A phenylalanine on one helix, beside the edge of a strand, is the most distinctive residue of this site on an ATP-binding protein from Chloroflexota. The binder is a nanobody. All structures and outcomes here come from calculation, and none has been confirmed by experiment.

Target: MKSLTLRYSGATVRDLNDIREFLESAILNLGGDENIAGDLVLAANEAVTNSLLHGYGDQPGAVSLCVETEGEDLLVRLLDSAPPFDPTTVPPPDINRPLEERPLGGLGVHMMRQLTDELVYRATDDNRNELTFIKRGVLSPVQ

Starting nanobody: EVQLVESGGGVVQPGGSLRLSCVASRIDISGDQIAWYRQTPGNQRDWLATITSDGLAAYADSVKGRFTVSRDNAKNTVYLQMNSLRPEDTALYYCRDLDGDYWGQGTLVTVSS

Structure prediction before any mutation:
Amino acid sequence: MKSLTLRYSGATVRDLNDIREFLESAILNLGGDENIAGDLVLAANEAVTNSLLHGYGDQPGAVSLCVETEGEDLLVRLLDSAPPFDPTTVPPPDINRPLEERPLGGLGVHMMRQLTDELVYRATDDNRNELTFIKRGVLSPVQ
Amino acid sequence: EVQLVESGGGVVQPGGSLRLSCVASRIDISGDQIAWYRQTPGNQRDWLATITSDGLAAYADSVKGRFTVSRDNAKNTVYLQMNSLRPEDTALYYCRDLDGDYWGQGTLVTVSS
């Protein structure tokens, strides 16, 4: 198992480009392809943006991102210390409504689910939010 | 007092090279992630590159292939090798310890044609 971690003690939205570039580099380094990196970066960027804007508001906040391999699977973990929020409880949007009638900005969690094979939330023992994005079977078998 | 000190800036012609250093004192940065930024007058600091404690690096598109970040943990130092410099690379260059959120005071790079 390989992993690469980026940690911030006081991240803000100004750090989003850094975070996106790190995730892309780490995913490619660990054997993901450009399409996998694009999907995971987009999903994770949405989650980090929500953490920085809605979890921490105007305040800088601790954020940790880890890219890991598990067998043929590629995982991205986001940890933050914002108030507890489990995005997996957000209901799917009503896709039968015309797009112009849907709430603006309400599609983020749906996009995270569509860009990943699995989205897993856990509250850690020290009360951090841990959100894991999983792409299954995207790596060569570990020998 | 914790300090990050950048050095190695100067005046260089387009196409030239410079190597910047970021030396830490009163903090061990060997376990930390260090980033490089630059700033022109009237603008925000722009992120350029980040290096992990294990040496994995990520780069902004504007500097990929021209800039290389590296570290020497025995010297408590991070480097930015800048090649193929262009006039638009003229800026004040800063290092930042991402784990402690410390900033250096910057070193000036001027690329004049």

Numbering runs sequentially along each chain. Residues cited below position 30 are the target's, and the rest are the nanobody's. The starting sequence is the first working design, and each candidate is compared with the working design it is made from.

What happens with arginine in place of Tyr59 and phenylalanine in place of Leu98? Predicted binding is greatly reduced. Leu98, in CDR3, lies against the target's Tyr8 and forms a main-chain hydrogen bond with Ser9, while Tyr59 only grazes Glu21. The candidate has no reliable placement. A ring may be too bulky at 98, but either edit could be responsible.

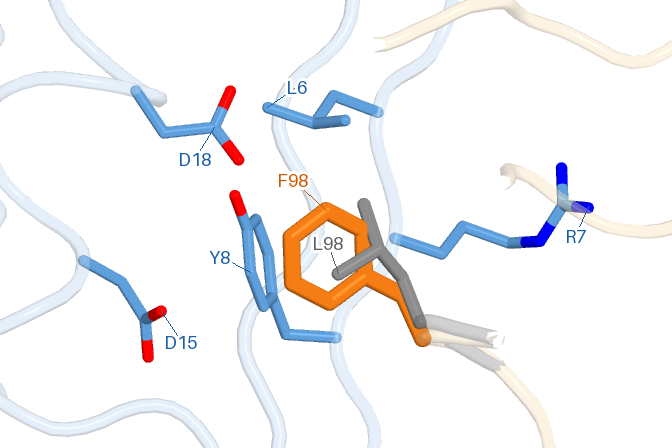
Phenylalanine (new, orange) is superimposed on Leu98 (old, gray) near the target's Tyr8 and Asp15 (blue). In every panel, a dashed line is a polar contact in that particular model; the text goes by what most predictions agree on, which may be fewer bonds.

How does the nanobody fare with lysine in place of Thr50 and glutamine in place of Asp101? It ranks far worse. Thr50 sits lightly against the target's Leu6 and Asp18, and Asp101 skims Ser9 and Gly10. No convincing pose emerges, and these faint contacts do not explain why.

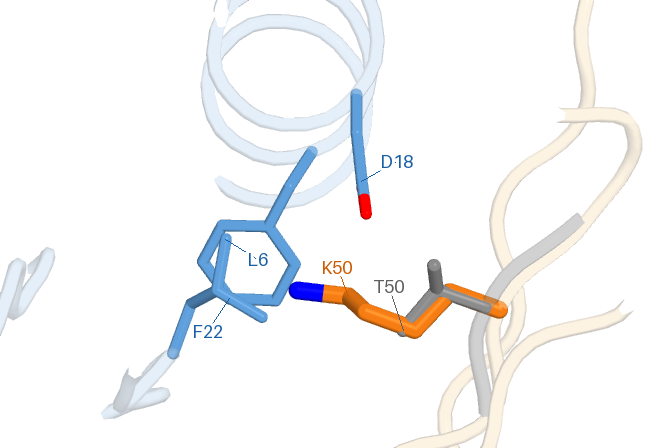
Lysine in place of Thr50, superimposed near the target's Leu6, Asp18 and Phe22.

What about alanine in place of Tyr59 and proline in place of Asp99? The calculation disfavors the pair. Asp99 makes a salt bridge with the target's Arg7 and a backbone hydrogen bond to Ser9, whereas proline, lacking both charge and a backbone NH, just brushes Arg7. The nanobody shifts, and Ala59 gains a backbone hydrogen bond to Ser25, but Arg96 loses its salt bridge with Asp15. The lost charge pairs probably outweigh the gain.

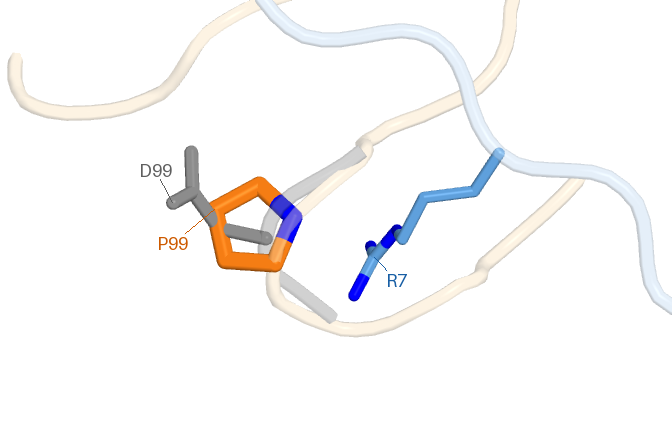
Proline in place of Asp99, superimposed beside the target's Arg7.

What follows from histidine in place of Ala58 and histidine in place of Arg96? The edits are predicted to destabilize the complex severely. Ala58 fits against the target's Glu21 and Phe22, and Arg96 pairs with Asp15. No dependable pose is found. Histidine could crowd the first spot and, being short and mostly neutral, fail to pair at the second.

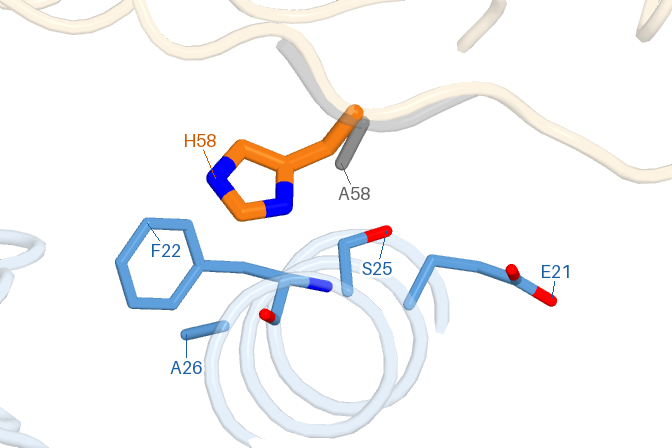
Histidine in place of Ala58, superimposed near the target's Glu21 and Phe22.

How about valine in place of Ile34 and threonine in place of Ser53? This candidate ranks better and becomes the working design. Position 34 makes no lasting target contact before or after, and the new Thr53 only grazes Arg7. Elsewhere, Tyr37 gains a hydrogen bond to the target's Asp15, and Asp54 settles against Leu4 and bonds to the backbone of Thr5. The benefit may be indirect, and neither edit can be credited alone.

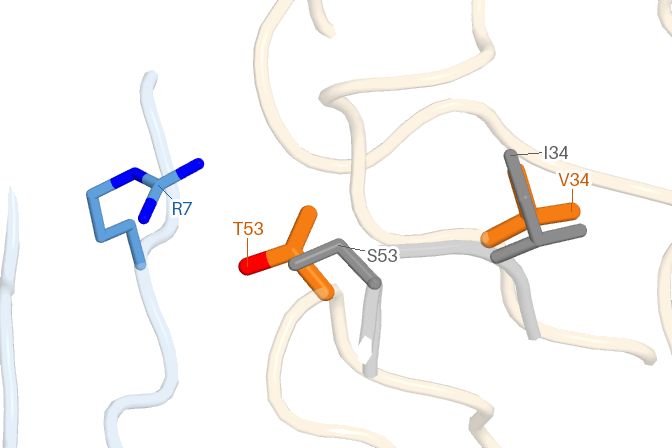
Threonine in place of Ser53 and valine in place of Ile34, with the target's Arg7.

What is the effect of valine in place of Thr50 and lysine in place of Arg96? Predicted binding is reduced. In the working design, Thr50 hydrogen-bonds to the target's Asp18, and Arg96 holds both Asp15 and the backbone of Gly10. The candidate binds in another pose, with Val50 against Phe22 and Lys96 scarcely reaching Arg7. The new nonpolar contact apparently cannot repay the lost polar ones.

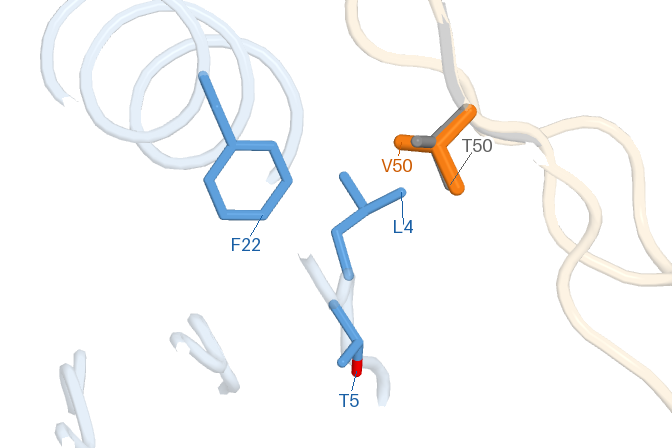
Valine in place of Thr50, superimposed near the target's Leu4, Thr5 and Phe22.

What does asparagine in place of Gln33 do? It is predicted to stabilize the complex, and the edit is carried forward. Gln33, in CDR1, rests on the target's Leu6 and Arg7 and bonds to the Arg7 backbone. The shorter asparagine keeps only the Leu6 packing, and Leu98 gives up a backbone hydrogen bond to Ser9. However, Leu56 now reaches Asn29 and Asp99 lies against Arg7, suggesting that a shorter side chain lets the neighboring loops seat more closely.

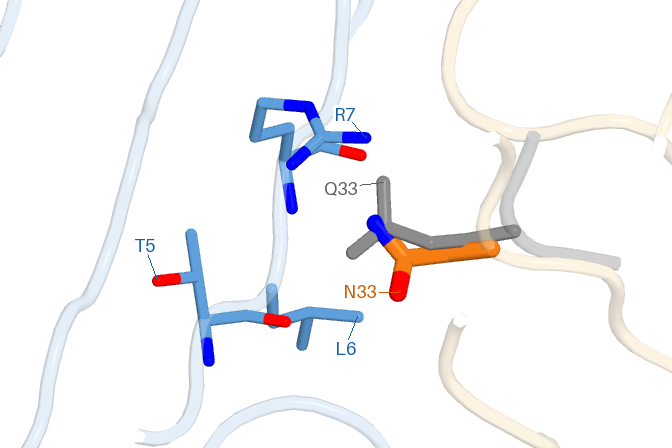
Asparagine in place of Gln33, beside the target's Thr5, Leu6 and Arg7.

And asparagine in place of Thr52 with asparagine in place of Leu98? Predicted binding is essentially unchanged, so the working design stands. Thr52 contacts the target's Phe22, and Leu98 contacts Tyr8 and Ser9. In a shifted pose, Asn52 bonds to the Ser3 backbone and touches Leu4, while Asn98 hydrogen-bonds with Thr5 and Arg7. New bonds along the strand seem to offset the lost packing.

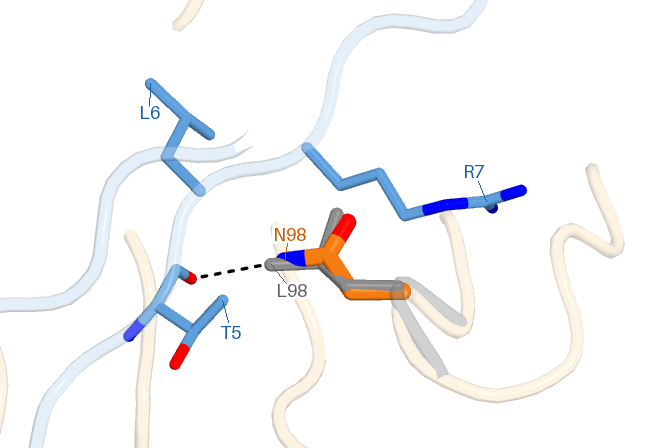
Asparagine in place of Leu98, superimposed by the target's Thr5, Leu6 and Arg7.

What comes of lysine in place of Arg96 on its own? The calculation strongly disfavors it. Arginine links the target's Asp15 and the Gly10 backbone, but lysine finds no stable partner. The nanobody shifts, and Gly31 loses its backbone bond to Arg7. Since the charge is the same, arginine's reach and its branched set of hydrogen-bond donors are probably what matter.

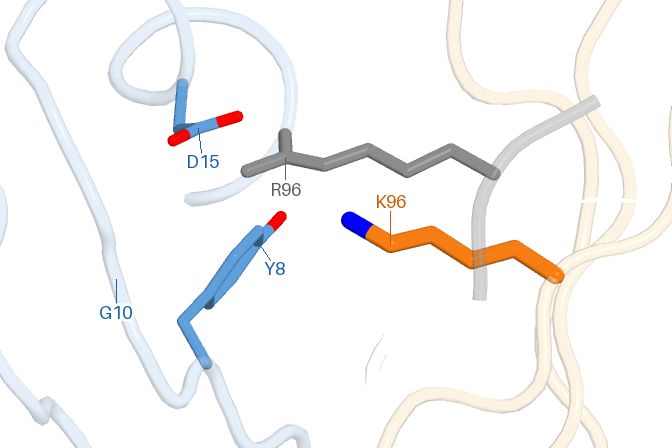
Lysine in place of Arg96, near the target's Tyr8, Gly10 and Asp15.

Where does glycine in place of Leu56 lead? It leads to a far worse ranking. Leu56, in CDR2, nestles among the target's Leu4, Phe22, Ser25, Ala26 and Asn29, where strand meets helix. Glycine keeps only a faint touch on Leu4, the pose moves, and Trp47 and Thr50 lose their hydrogen bonds to Asp18. The leucine appears to be a hydrophobic anchor.

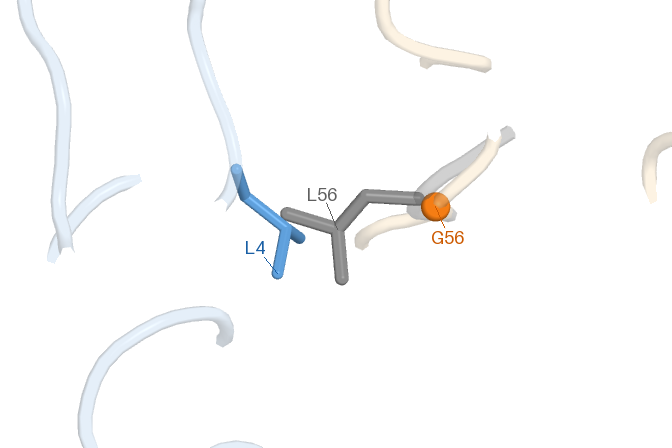
Glycine in place of Leu56, superimposed beside the target's Leu4.

What happens with serine in place of Asn33 and valine in place of Thr52? Predicted binding is improved, and this becomes the working design. Ser33 trades asparagine's packing on the target's Leu6 for light contact along Thr5 to Arg7. Val52 keeps threonine's contact with Phe22 and adds Leu6. Exchanging a hydroxyl for a methyl plausibly suits this nonpolar patch, though the two edits are not tested separately.

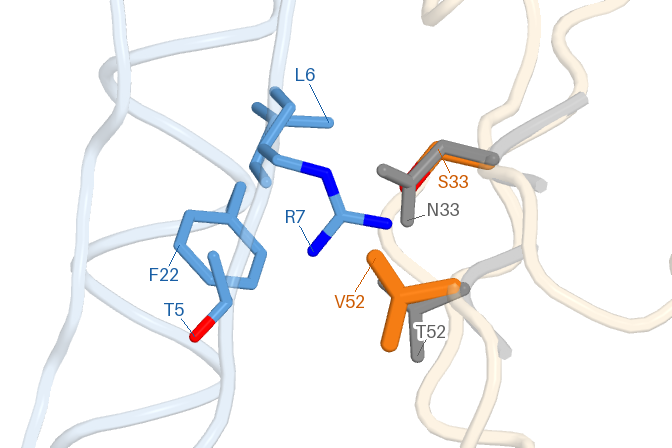
Valine in place of Thr52 and serine in place of Asn33, with the target's Leu6, Arg7 and Phe22.

How do phenylalanine in place of Tyr59 and tyrosine in place of Asp99 fare? Together they are predicted to destabilize the complex greatly. Tyr59 is marginal to the interface, whereas Asp99 pairs with the target's Arg7 and bonds to Ser9. The candidate cannot be placed with confidence. Losing the acid is the likelier cause, but both candidates that remove it also alter position 59.

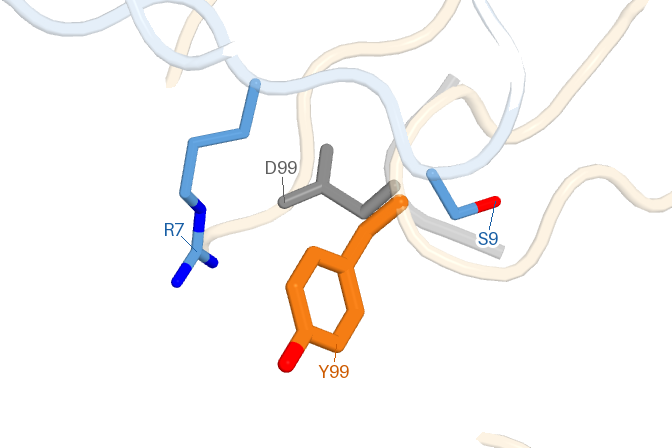
Tyrosine in place of Asp99, near the target's Arg7 and Ser9.

What about aspartate in place of Leu56? Predicted binding is sharply reduced. Leucine fills the hollow by the target's Leu4, Phe22 and Ala26, and with aspartate no credible pose remains. Burying a charge there is probably costly, and like glycine, aspartate cannot supply the nonpolar packing.

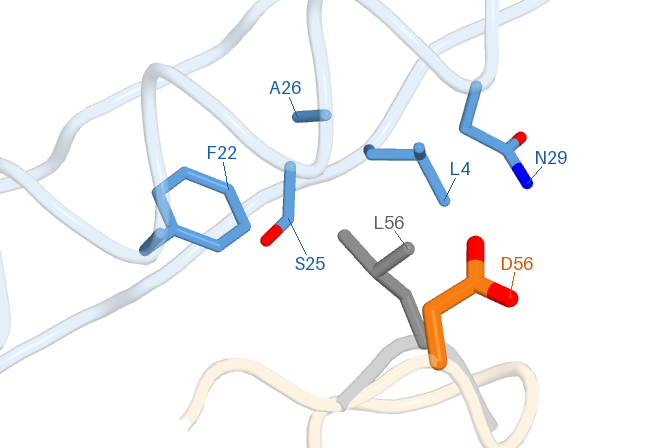
Aspartate in place of Leu56, superimposed among the target's Leu4, Phe22 and Ala26.

What results from tyrosine in place of Asp54? The edit is heavily disfavored by the calculation. Asp54 lies against the target's Leu4, while tyrosine makes no consistent target contact. That loss seems small for so large an effect, so the aspartate may also help shape the CDR2 loop.

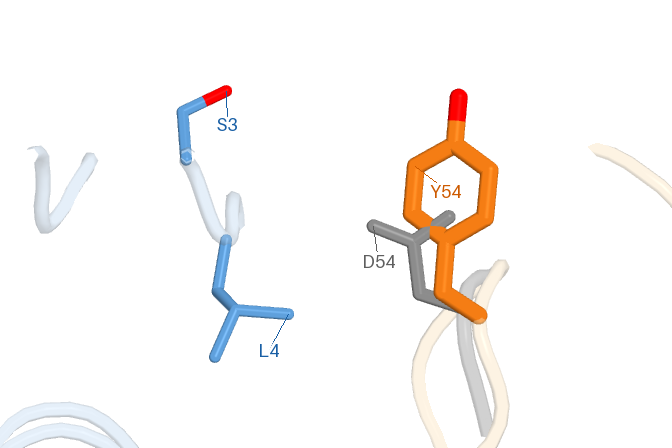
Tyrosine in place of Asp54, near the target's Ser3 and Leu4.

What is the effect of methionine in place of Val52 and tyrosine in place of Leu98? The candidate ranks far worse. Val52 fits against the target's Leu6 and Phe22, and Leu98 against Tyr8, but the larger pair yields no trustworthy pose. Crowding is plausible: both candidates with a ring at 98 do badly, while the one with asparagine holds level. Each carries a second edit, however.

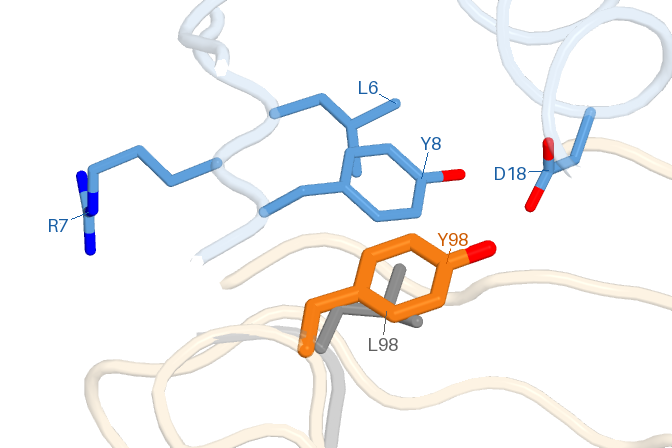
Tyrosine in place of Leu98, superimposed near the target's Arg7, Tyr8 and Asp18.

The best design overall has serine in place of Gln33, valine in place of Ile34, valine in place of Thr52 and threonine in place of Ser53. It ranks far better than the start, with a confidently predicted interface.

Final nanobody: EVQLVESGGGVVQPGGSLRLSCVASRIDISGDSVAWYRQTPGNQRDWLATIVTDGLAAYADSVKGRFTVSRDNAKNTVYLQMNSLRPEDTALYYCRDLDGDYWGQGTLVTVSS

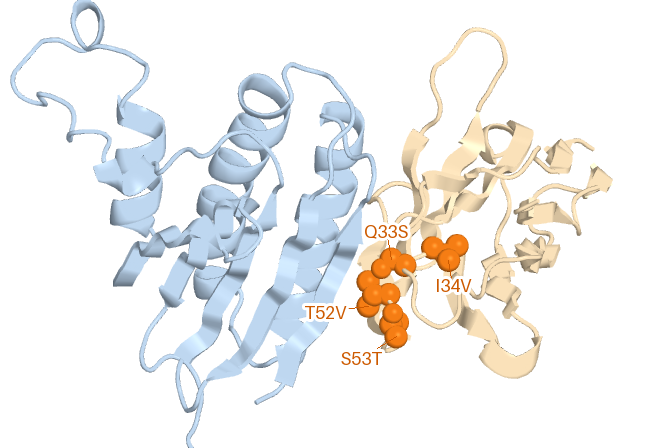
The final complex, with the target pale blue, the nanobody pale orange and side chains that differ from the start as orange spheres.

What does this target want from a binder? The predictions favor compact nonpolar side chains around its Phe22, above all leucine at 56 and probably valine at 52. They favor arginine at 96 for the target's Asp15 and Gly10, aspartate at 54 beside Leu4, and a side chain shorter than glutamine at 33. Less certainly, they favor aspartate at 99 for Arg7 and leucine at 98 against Tyr8. In the final model, the nanobody's framework also contributes, with Trp47 lying on the helix and Lys64 pairing with Glu21. The calculation disfavors glycine or aspartate at 56, lysine at 96 and tyrosine at 54, and paired edits suggest avoiding rings at 58, 98 and 99.